# Binding an acidic surface on a DUF7716 protein

A surface rich in carboxylates poses a chemical problem: any binder that covers it displaces water from charged groups and has to compensate them with new partners. Our site, on a DUF7716 domain-containing protein from Burkholderiales, mixes aspartates and glutamates with aromatic side chains, spread mostly over helices and loops. The binder is a helical miniprotein of 88 residues. Nothing here is measured; every structure and every effect on binding is a prediction.

Target sequence: MKTYRSVQDLLDELDSLDWDSALFVDHRAWMADPWHAEILLLEGDDELEDVAPGTHLPKIAKSRNMRQLFDMQTFRGIVEFERRRNSTASLADIVFAVNYYREMDDFYDPQD

Starting binder sequence: MSKKERAKALKELLAKLKERFEATPDDELKEALKEIMEEVLEARGEDDPGLVELVEEIRREIEEKPSPYAIRRNFERFKLQVPRRIHQ

Modelled complex:
Amino acid sequence: MKTYRSVQDLLDELDSLDWDSALFVDHRAWMADPWHAEILLLEGDDELEDVAPGTHLPKIAKSRNMRQLFDMQTFRGIVEFERRRNSTASLADIVFAVNYYREMDDFYDPQD
Amino acid sequence: MSKKERAKALKELLAKLKERFEATPDDELKEALKEIMEEVLEARGEDDPGLVELVEEIRREIEEKPSPYAIRRNFERFKLQVPRRIHQ
Repeated sequence: MKTYRSVQDLLDELDSLDWDSALFVDHRAWMADPWHAEILLLEGDDELEDVAPGTHLPKIAKSRNMRQLFDMQTFRGIVEFERRRNSTASLADIVFAVNYYREMDDFYDPQD
Repeated sequence: MSKKERAKALKELLAKLKERFEATPDDELKEALKEIMEEVLEARGEDDPGLVELVEEIRREIEEKPSPYAIRRNFERFKLQVPRRIHQ
């Protein structure tokens, strides 16, 4: 288990994280200020499958009022697509792309 | 059908399959994912050996780790490939 105080701190470690991990946030905190929202990383079967009764939400995430943002593969895929599309992508561009995918189940591509 | 129309149809199919998967009880998830992957492969209408290889890998993986979490993770892994291919 790891906790990040910002999405920038998460992005700085992104390439070293396991593909079988997942990211959790308080939804309201993320929507209000994604740059400073606490991000919970849960790793491996022991953390991710220890769910609250009658739910699919890990007990640790539930106790912190958090919901899954993305699994690690999807999150990396969104970041990689945005960086390939926009070689000068800022942190704000990446956050926008993450939120776009969350709403649309598709990559942000303004050339459409 | 144009490439754009086929891409739109495939995204719409995947959205329906996502709803079906999310409504599926835990003990039926493994078979549901297998069915979903086959439906998407059929709907593509063209050869995609990379996607076929991924489906075979996922089938093997969910037999080895049939937990509901692992199956849901593999659904997301599979689902990610559709927009990747549409935007290529």

In the starting model, most contacts come from the binder's helix 4, while K11 and K18 in its helix 1 pair with target D106 and D105. Each variant makes replacements in the binder and is compared with the best design so far.

## 1. D27E

D27E is flagged as a predicted gain in affinity. The replacement lengthens an acidic side chain in binder helix 2, but neither form keeps up any contact with the target. Elsewhere, binder H87 now rests against target D106. The contacts offer no clear explanation for the gain. E27 is carried forward.

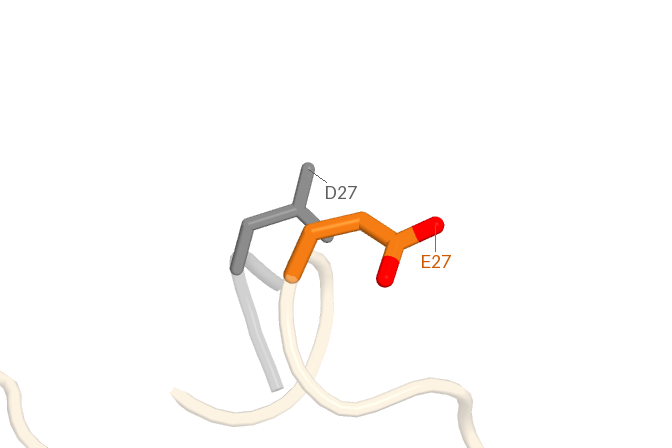
D27E, with no target residue near enough to draw; close-ups show the old side chain in gray, the new one in orange and target residues in blue. In every panel, a dashed line is a polar contact in that particular model; the text goes by what most predictions agree on, which may be fewer bonds.

## 2. Y69R + P83N

Y69R + P83N is predicted to tighten the binder's hold on the target. Both positions lie in helix 4. Arginine 69 keeps the tyrosine's contacts with target L48 and E49 and adds a hydrogen bond to target Q68. Asparagine 83 still lies against target D106 and F107, and its amide forms hydrogen bonds that proline cannot, to target Y101 and the backbone of D105. Either replacement could be responsible, and both are carried forward.

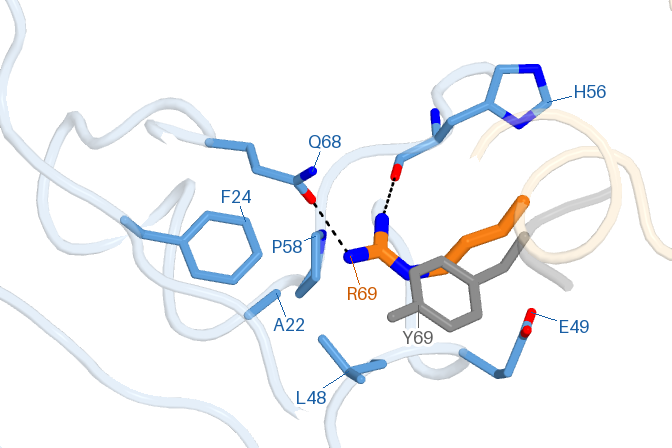
Y69R among target residues including L48, E49, H56 and Q68.

## 3. K79M + L80Y

Consider K79M + L80Y, which is expected to worsen binding greatly. Methionine at 79, in helix 4, gives up the lysine's salt bridge to target D105 and only grazes target Y101. Next door, leucine 80 sits among target T74, G77, Y101 and F107, whereas tyrosine retains only G77 and F107. A lost polar partner and a poorly fitting ring are both plausible causes, and this variant cannot separate them. Neither is kept.

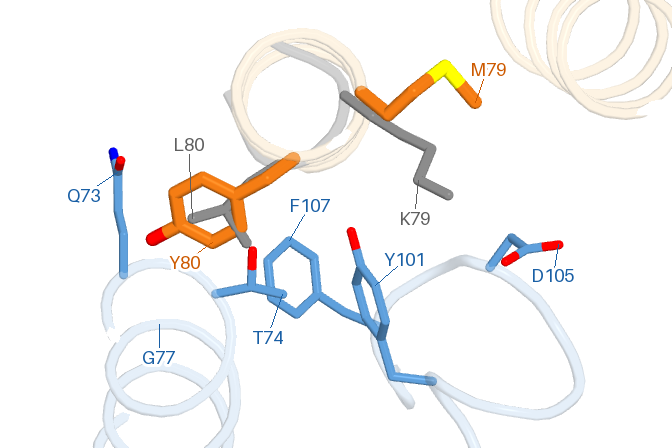
K79M and L80Y beside target Q73, T74, G77, Y101, D105 and F107.

## 4. K11H + K79H

If the binder acquires K11H + K79H, the modelled complex is about as stable as before. Each lysine trades a salt bridge for a hydrogen bond: H11 bonds to target D106, and H79 to the backbone of target D105. Histidine is usually uncharged but can still donate a hydrogen bond, which suggests that a polar partner may be enough at these positions. With no gain, the lysines stay.

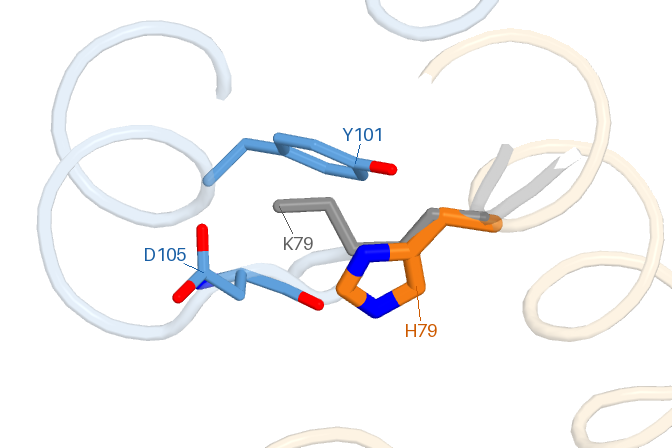
K79H next to target Y101 and D105.

## 5. R69Q

With R69Q in place, the binder is predicted to roughly match the best design so far. Glutamine leaves target L48, E49 and Q68 and settles against target V51 and H56, while binder R73 takes up a salt bridge with target E49. The arginine's charge and hydrogen bond therefore seem dispensable, perhaps because other contacts are within easy reach. R69 remains.

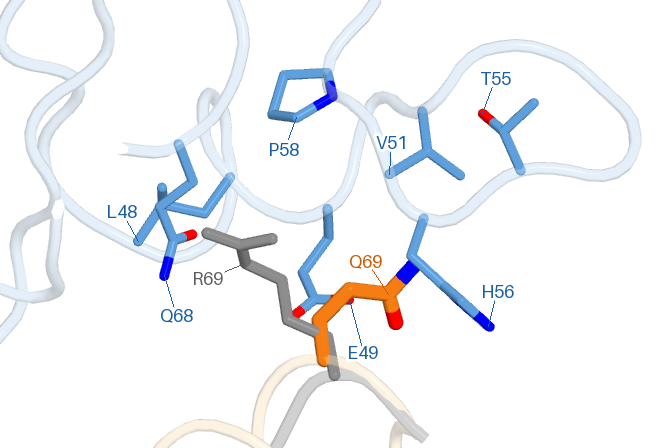
R69Q with target L48, E49, V51, H56 and Q68 among its neighbors.

## 6. R69M + E76L

As a variant of the best design so far, R69M + E76L is a weaker binder in the prediction. Methionine keeps the contacts with target L48 and E49 but loses the hydrogen bond to Q68. In mid-helix 4, glutamate 76 only skims target D71 and T74, while leucine presses against D71. Since glutamine at 69 loses the same bond harmlessly, suspicion leans toward leucine covering a carboxylate, though neither replacement is isolated. Both are dropped.

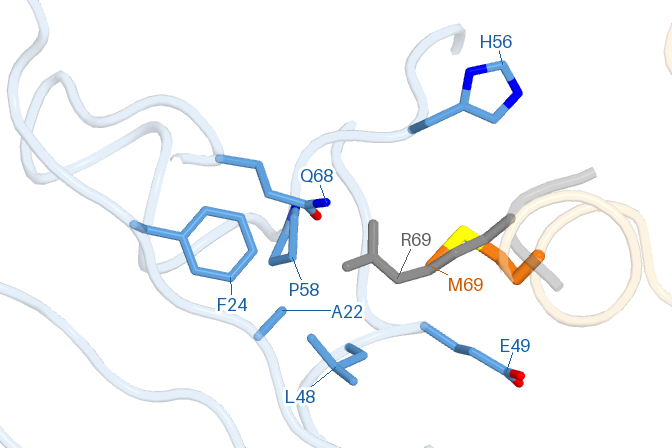
R69M near target L48, E49, H56 and Q68.

## 7. R84L

The flag on R84L is that predicted affinity hardly changes. Binder R84, late in helix 4, forms a salt bridge with target E80 and touches target F107, but it also lies near the target's own R84. Leucine keeps only the F107 contact. Losing an attraction and a repulsion together may cancel out, or neither may matter much. The arginine stays.

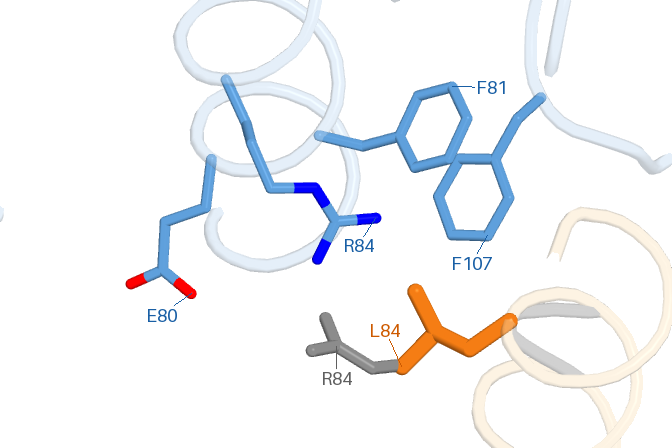
R84L facing target E80, F81, R84 and F107.

## 8. E76M

E76M leaves the binder's computed hold on the target about as it was. Like glutamate, methionine makes only glancing contact with target D71 and T74. A nonpolar side chain is thus tolerated here, so any cost of leucine would have to come from something more specific, such as its branched shape meeting D71. E76 is retained.

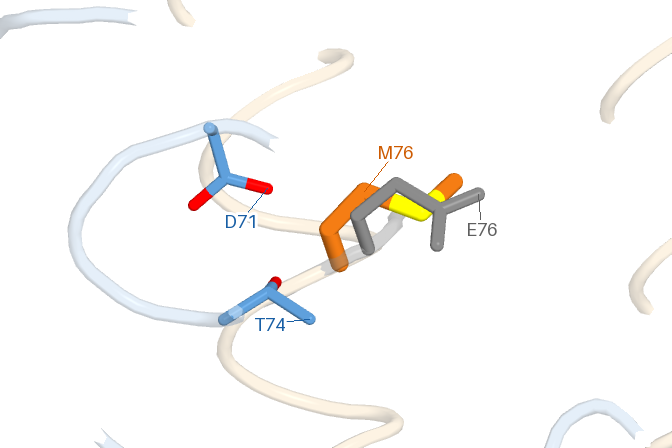
E76M beside target D71 and T74.

## 9. E38A + R69V

Now take E38A + R69V, which is predicted to improve binding. Position 38, in helix 2, has no lasting target contact in either form. Valine 69 lies against target E49 and H56, giving up L48 and Q68, and binder R73 gains a salt bridge to target D45. A compact side chain may fit well here, and removing a glutamate may ease long-range repulsion from an acidic target. Neither can be credited alone, and both are carried forward.

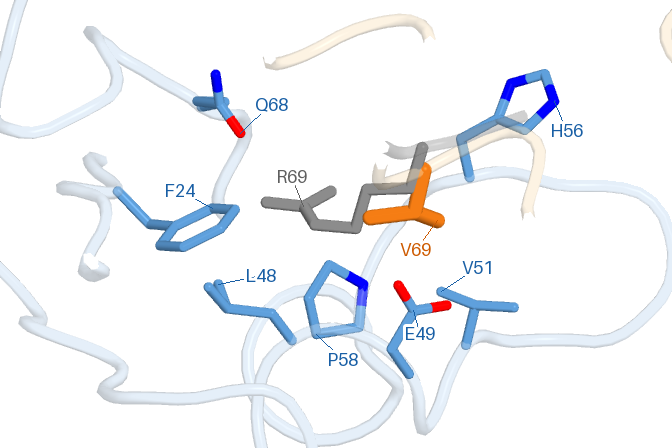
R69V among target residues including L48, E49, V51, H56 and Q68.

## 10. P68V + R72H

Assuming the binder takes on P68V + R72H, the complex is expected to be about equally stable. At the start of helix 4, valine 68 makes fuller contact with target H56 than proline does, while histidine 72 loses the arginine's hydrogen bond and only brushes that ring. Binder D26 and V69 also lose their packing against target H56. These contacts appear interchangeable or of modest value. Neither replacement is adopted.

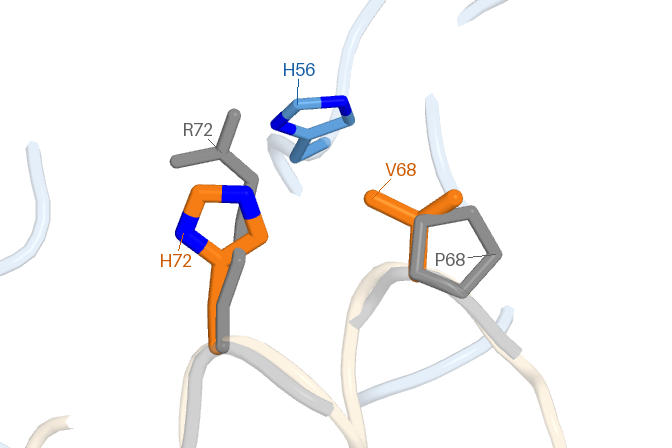
P68V and R72H with target H56.

## 11. S67D + E76L

Carrying S67D + E76L, the binder is predicted to underperform the best design so far. Serine 67, in the loop before helix 4, hydrogen-bonds to target E49, and aspartate substitutes a like charge for that bond. Leucine 76 removes the glutamate's unfavorable approach to target D105 but again presses on target D71. Both variants containing L76 fare worse, although here repulsion at 67 is an equally reasonable explanation. Both replacements are discarded.

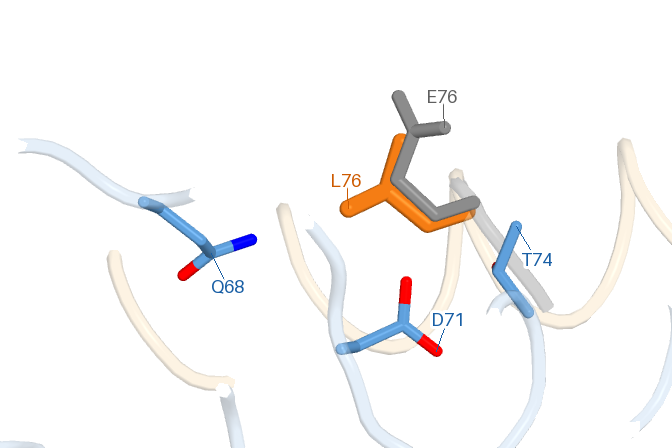
E76L near target Q68, D71 and T74.

## 12. K18N + R72Q

The variant K18N + R72Q is modelled as about as effective a binder as the best design so far. The shorter asparagine 18 scarcely reaches target D105, so the salt bridge disappears. Glutamine 72 loses hold of target H56, which binder P68 now touches. Neither original contact seems essential, possibly because binder K79 and N83 also engage target D105. K18 and R72 stay.

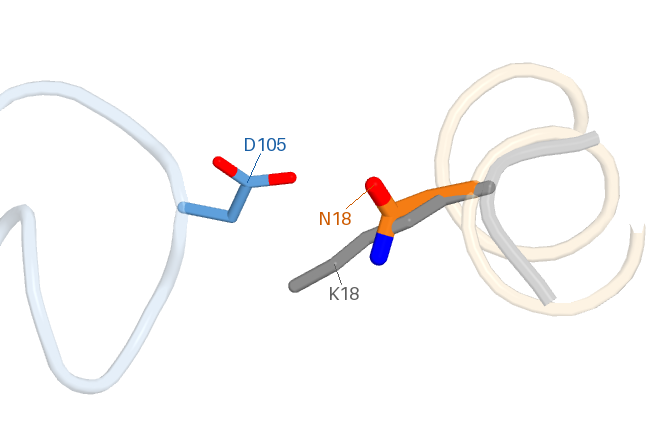
K18N opposite target D105.

## 13. R84W

R84W is flagged as making little difference to predicted affinity. Tryptophan gives up the salt bridge with target E80 and spreads across target G77, E80, F81, R84 and F107. A broader footprint need not mean better binding: covering charged groups with a largely nonpolar ring may cost as much as the packing earns. The replacement is not kept.

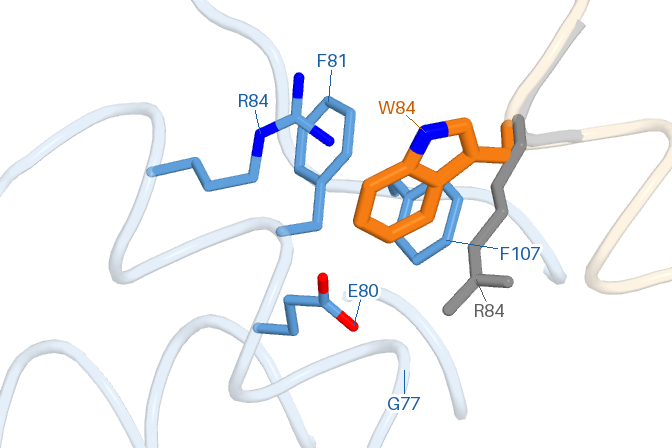
R84W against target G77, E80, F81, R84 and F107.

## 14. R72E + R77G

R72E + R77G leaves the predicted hold essentially unchanged. Despite the reversed charge, glutamate 72 still touches and hydrogen-bonds to target H56, whose ring can act as donor or acceptor. Glycine 77, in helix 4, gives up most of the arginine's contact with target Q73, and binder K11 loses its salt bridge to target D106. Positive charge seems unnecessary at 72 and 77, but without a gain both arginines remain.

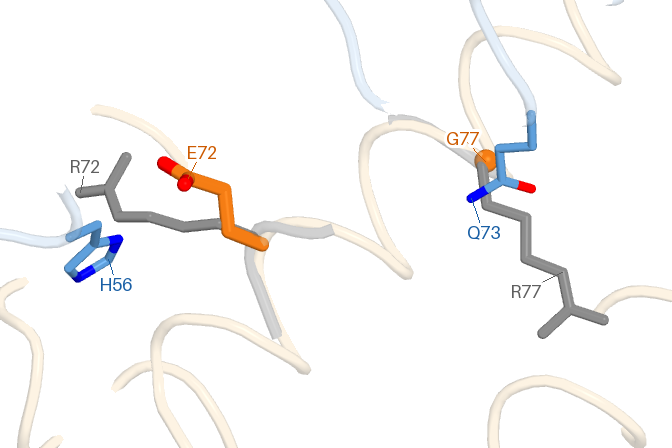
R72E and R77G with target H56 and Q73.

## 15. R84M + H87M

Consider R84M + H87M, which is predicted to weaken binding sharply. Methionine 84 keeps only target F107, just as leucine does without penalty. At the end of helix 4, histidine 87 nestles against target F81, D106, F107 and D109 and hydrogen-bonds to D106, D109 and D112. Methionine retains contact with F81 and D109 but makes none of those bonds. Given the tolerance at 84, losing the histidine is the likelier cause. Neither replacement is kept.

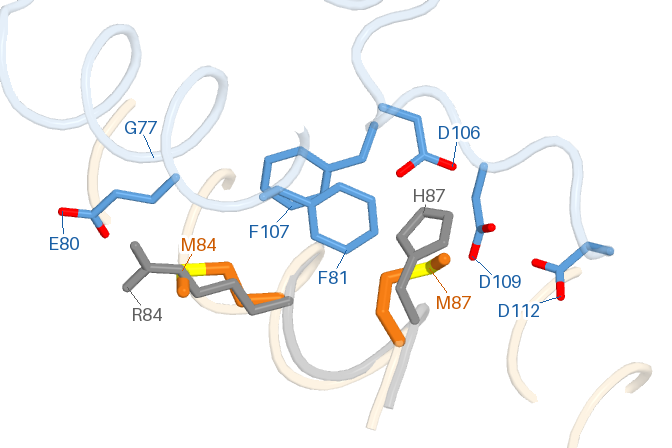
R84M and H87M near target E80, F81, D106, F107, D109 and D112.

## 16. K18L + R84A

Should the binder acquire K18L + R84A, the computed stability of the complex stays about the same. Leucine 18 touches target D105 without pairing with its charge. Alanine 84 loses the salt bridge to target E80 and hardly reaches target F107. This supports the inference that both salt bridges are optional. The best design so far is unchanged.

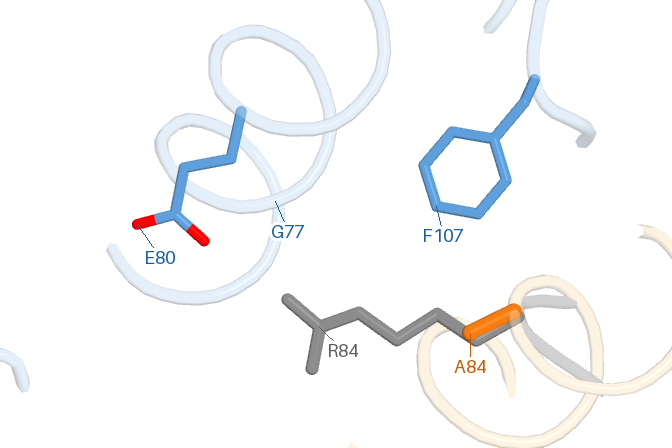
R84A beside target G77, E80 and F107.

## 17. N83P

With N83P in place, the binder is predicted to fall short of the best design so far. Restoring the starting proline gives contact with target Y101, D106 and F107 but removes the hydrogen bonds to Y101 and the D105 backbone. This single replacement isolates the value of asparagine over proline. Those bonds are the probable reason, although proline can also distort a helix. N83 stays.

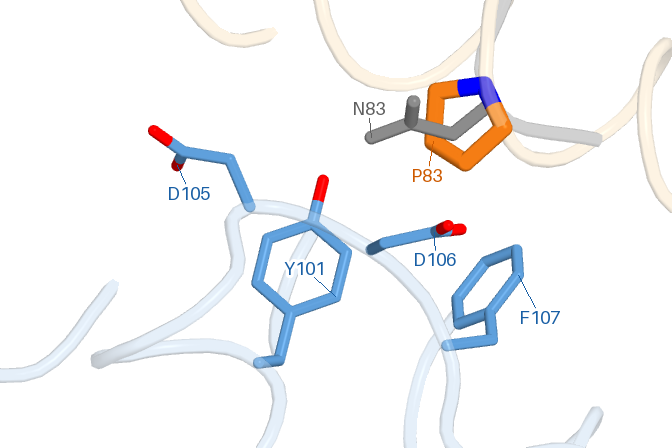
N83P among target Y101, D105, D106 and F107.

## 18. L80Q + H87R

Relative to the best design so far, L80Q + H87R is a far weaker binder in the model. Glutamine 80 puts a polar group against target T74 and F107 and loses G77. Arginine 87 forms salt bridges with target D106, D109 and D112, yet no longer lies snugly against D106 or F107. Charge complementarity is not enough to rescue this pair. The histidine's shape, the leucine's nonpolar fit or both may be needed, and neither replacement is retained.

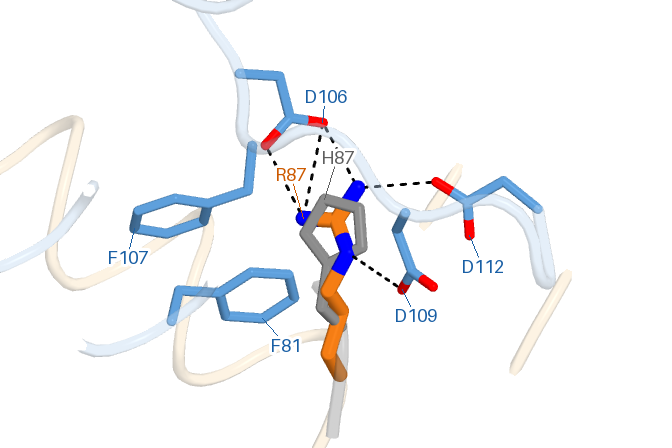
H87R with target F81, D106, F107, D109 and D112.

## 19. K11R + E76S

The flag on K11R + E76S is little or no change in predicted affinity. Arginine 11 keeps the salt bridge to target D106 and adds another to D112. Serine 76 removes the like charge near target D105 and only grazes target D71 and T74. Both changes look favorable electrostatically, but water may screen these interactions enough to make them minor. Neither is adopted.

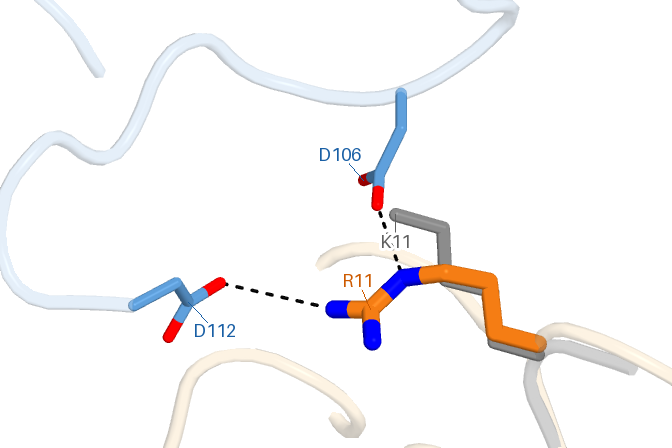
K11R next to target D106 and D112.

## The resulting design

The best design overall is variant 9, which differs from the start by D27E + E38A + Y69V + P83N. It is predicted to bind far better than the starting design, and its interface is modelled with confidence.

Final binder sequence: MSKKERAKALKELLAKLKERFEATPDEELKEALKEIMAEVLEARGEDDPGLVELVEEIRREIEEKPSPVAIRRNFERFKLQVNRRIHQ

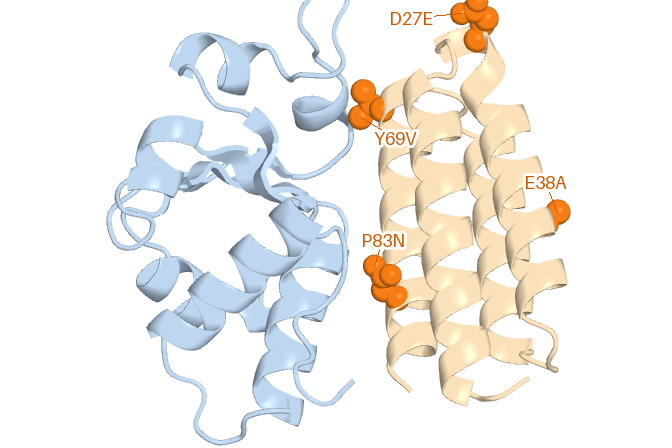
The whole final complex, with the target in pale blue, the binder in pale orange and side chains that differ from the start as orange spheres.

## What this target wants from a binder

The predictions favor a close fit between binder helix 4 and the target's acidic loop from D105 to D112, along with the adjoining helices. The clearest preference is asparagine over proline at binder position 83, where it bonds to target Y101 and the D105 backbone. They also favor histidine at 87, combining packing and hydrogen bonds, and leucine at 80, against target T74, G77 and F107. Every variant that replaces either is predicted to be much weaker, though each includes a second replacement. At 79, a side chain that can bond to target D105, lysine or histidine, is the safer choice.

Toward the other end of the interface, the predictions favor keeping S67 as a partner for target E49. Valine suits 69, though its gain comes jointly with E38A and glutamine does as well as arginine. Binder positions 11, 18, 68, 72, 77 and 84 accept varied chemistry, and 76 accepts glutamate, methionine or serine.

The modelled losses advise against proline at 83 and, less certainly because they come in pairs, leucine at 76, aspartate at 67, methionine at 69 or 79, tyrosine or glutamine at 80, and methionine or arginine at 87. Acidic as this site is, the predictions appear to favor well-placed hydrogen bonds and shape over additional salt bridges.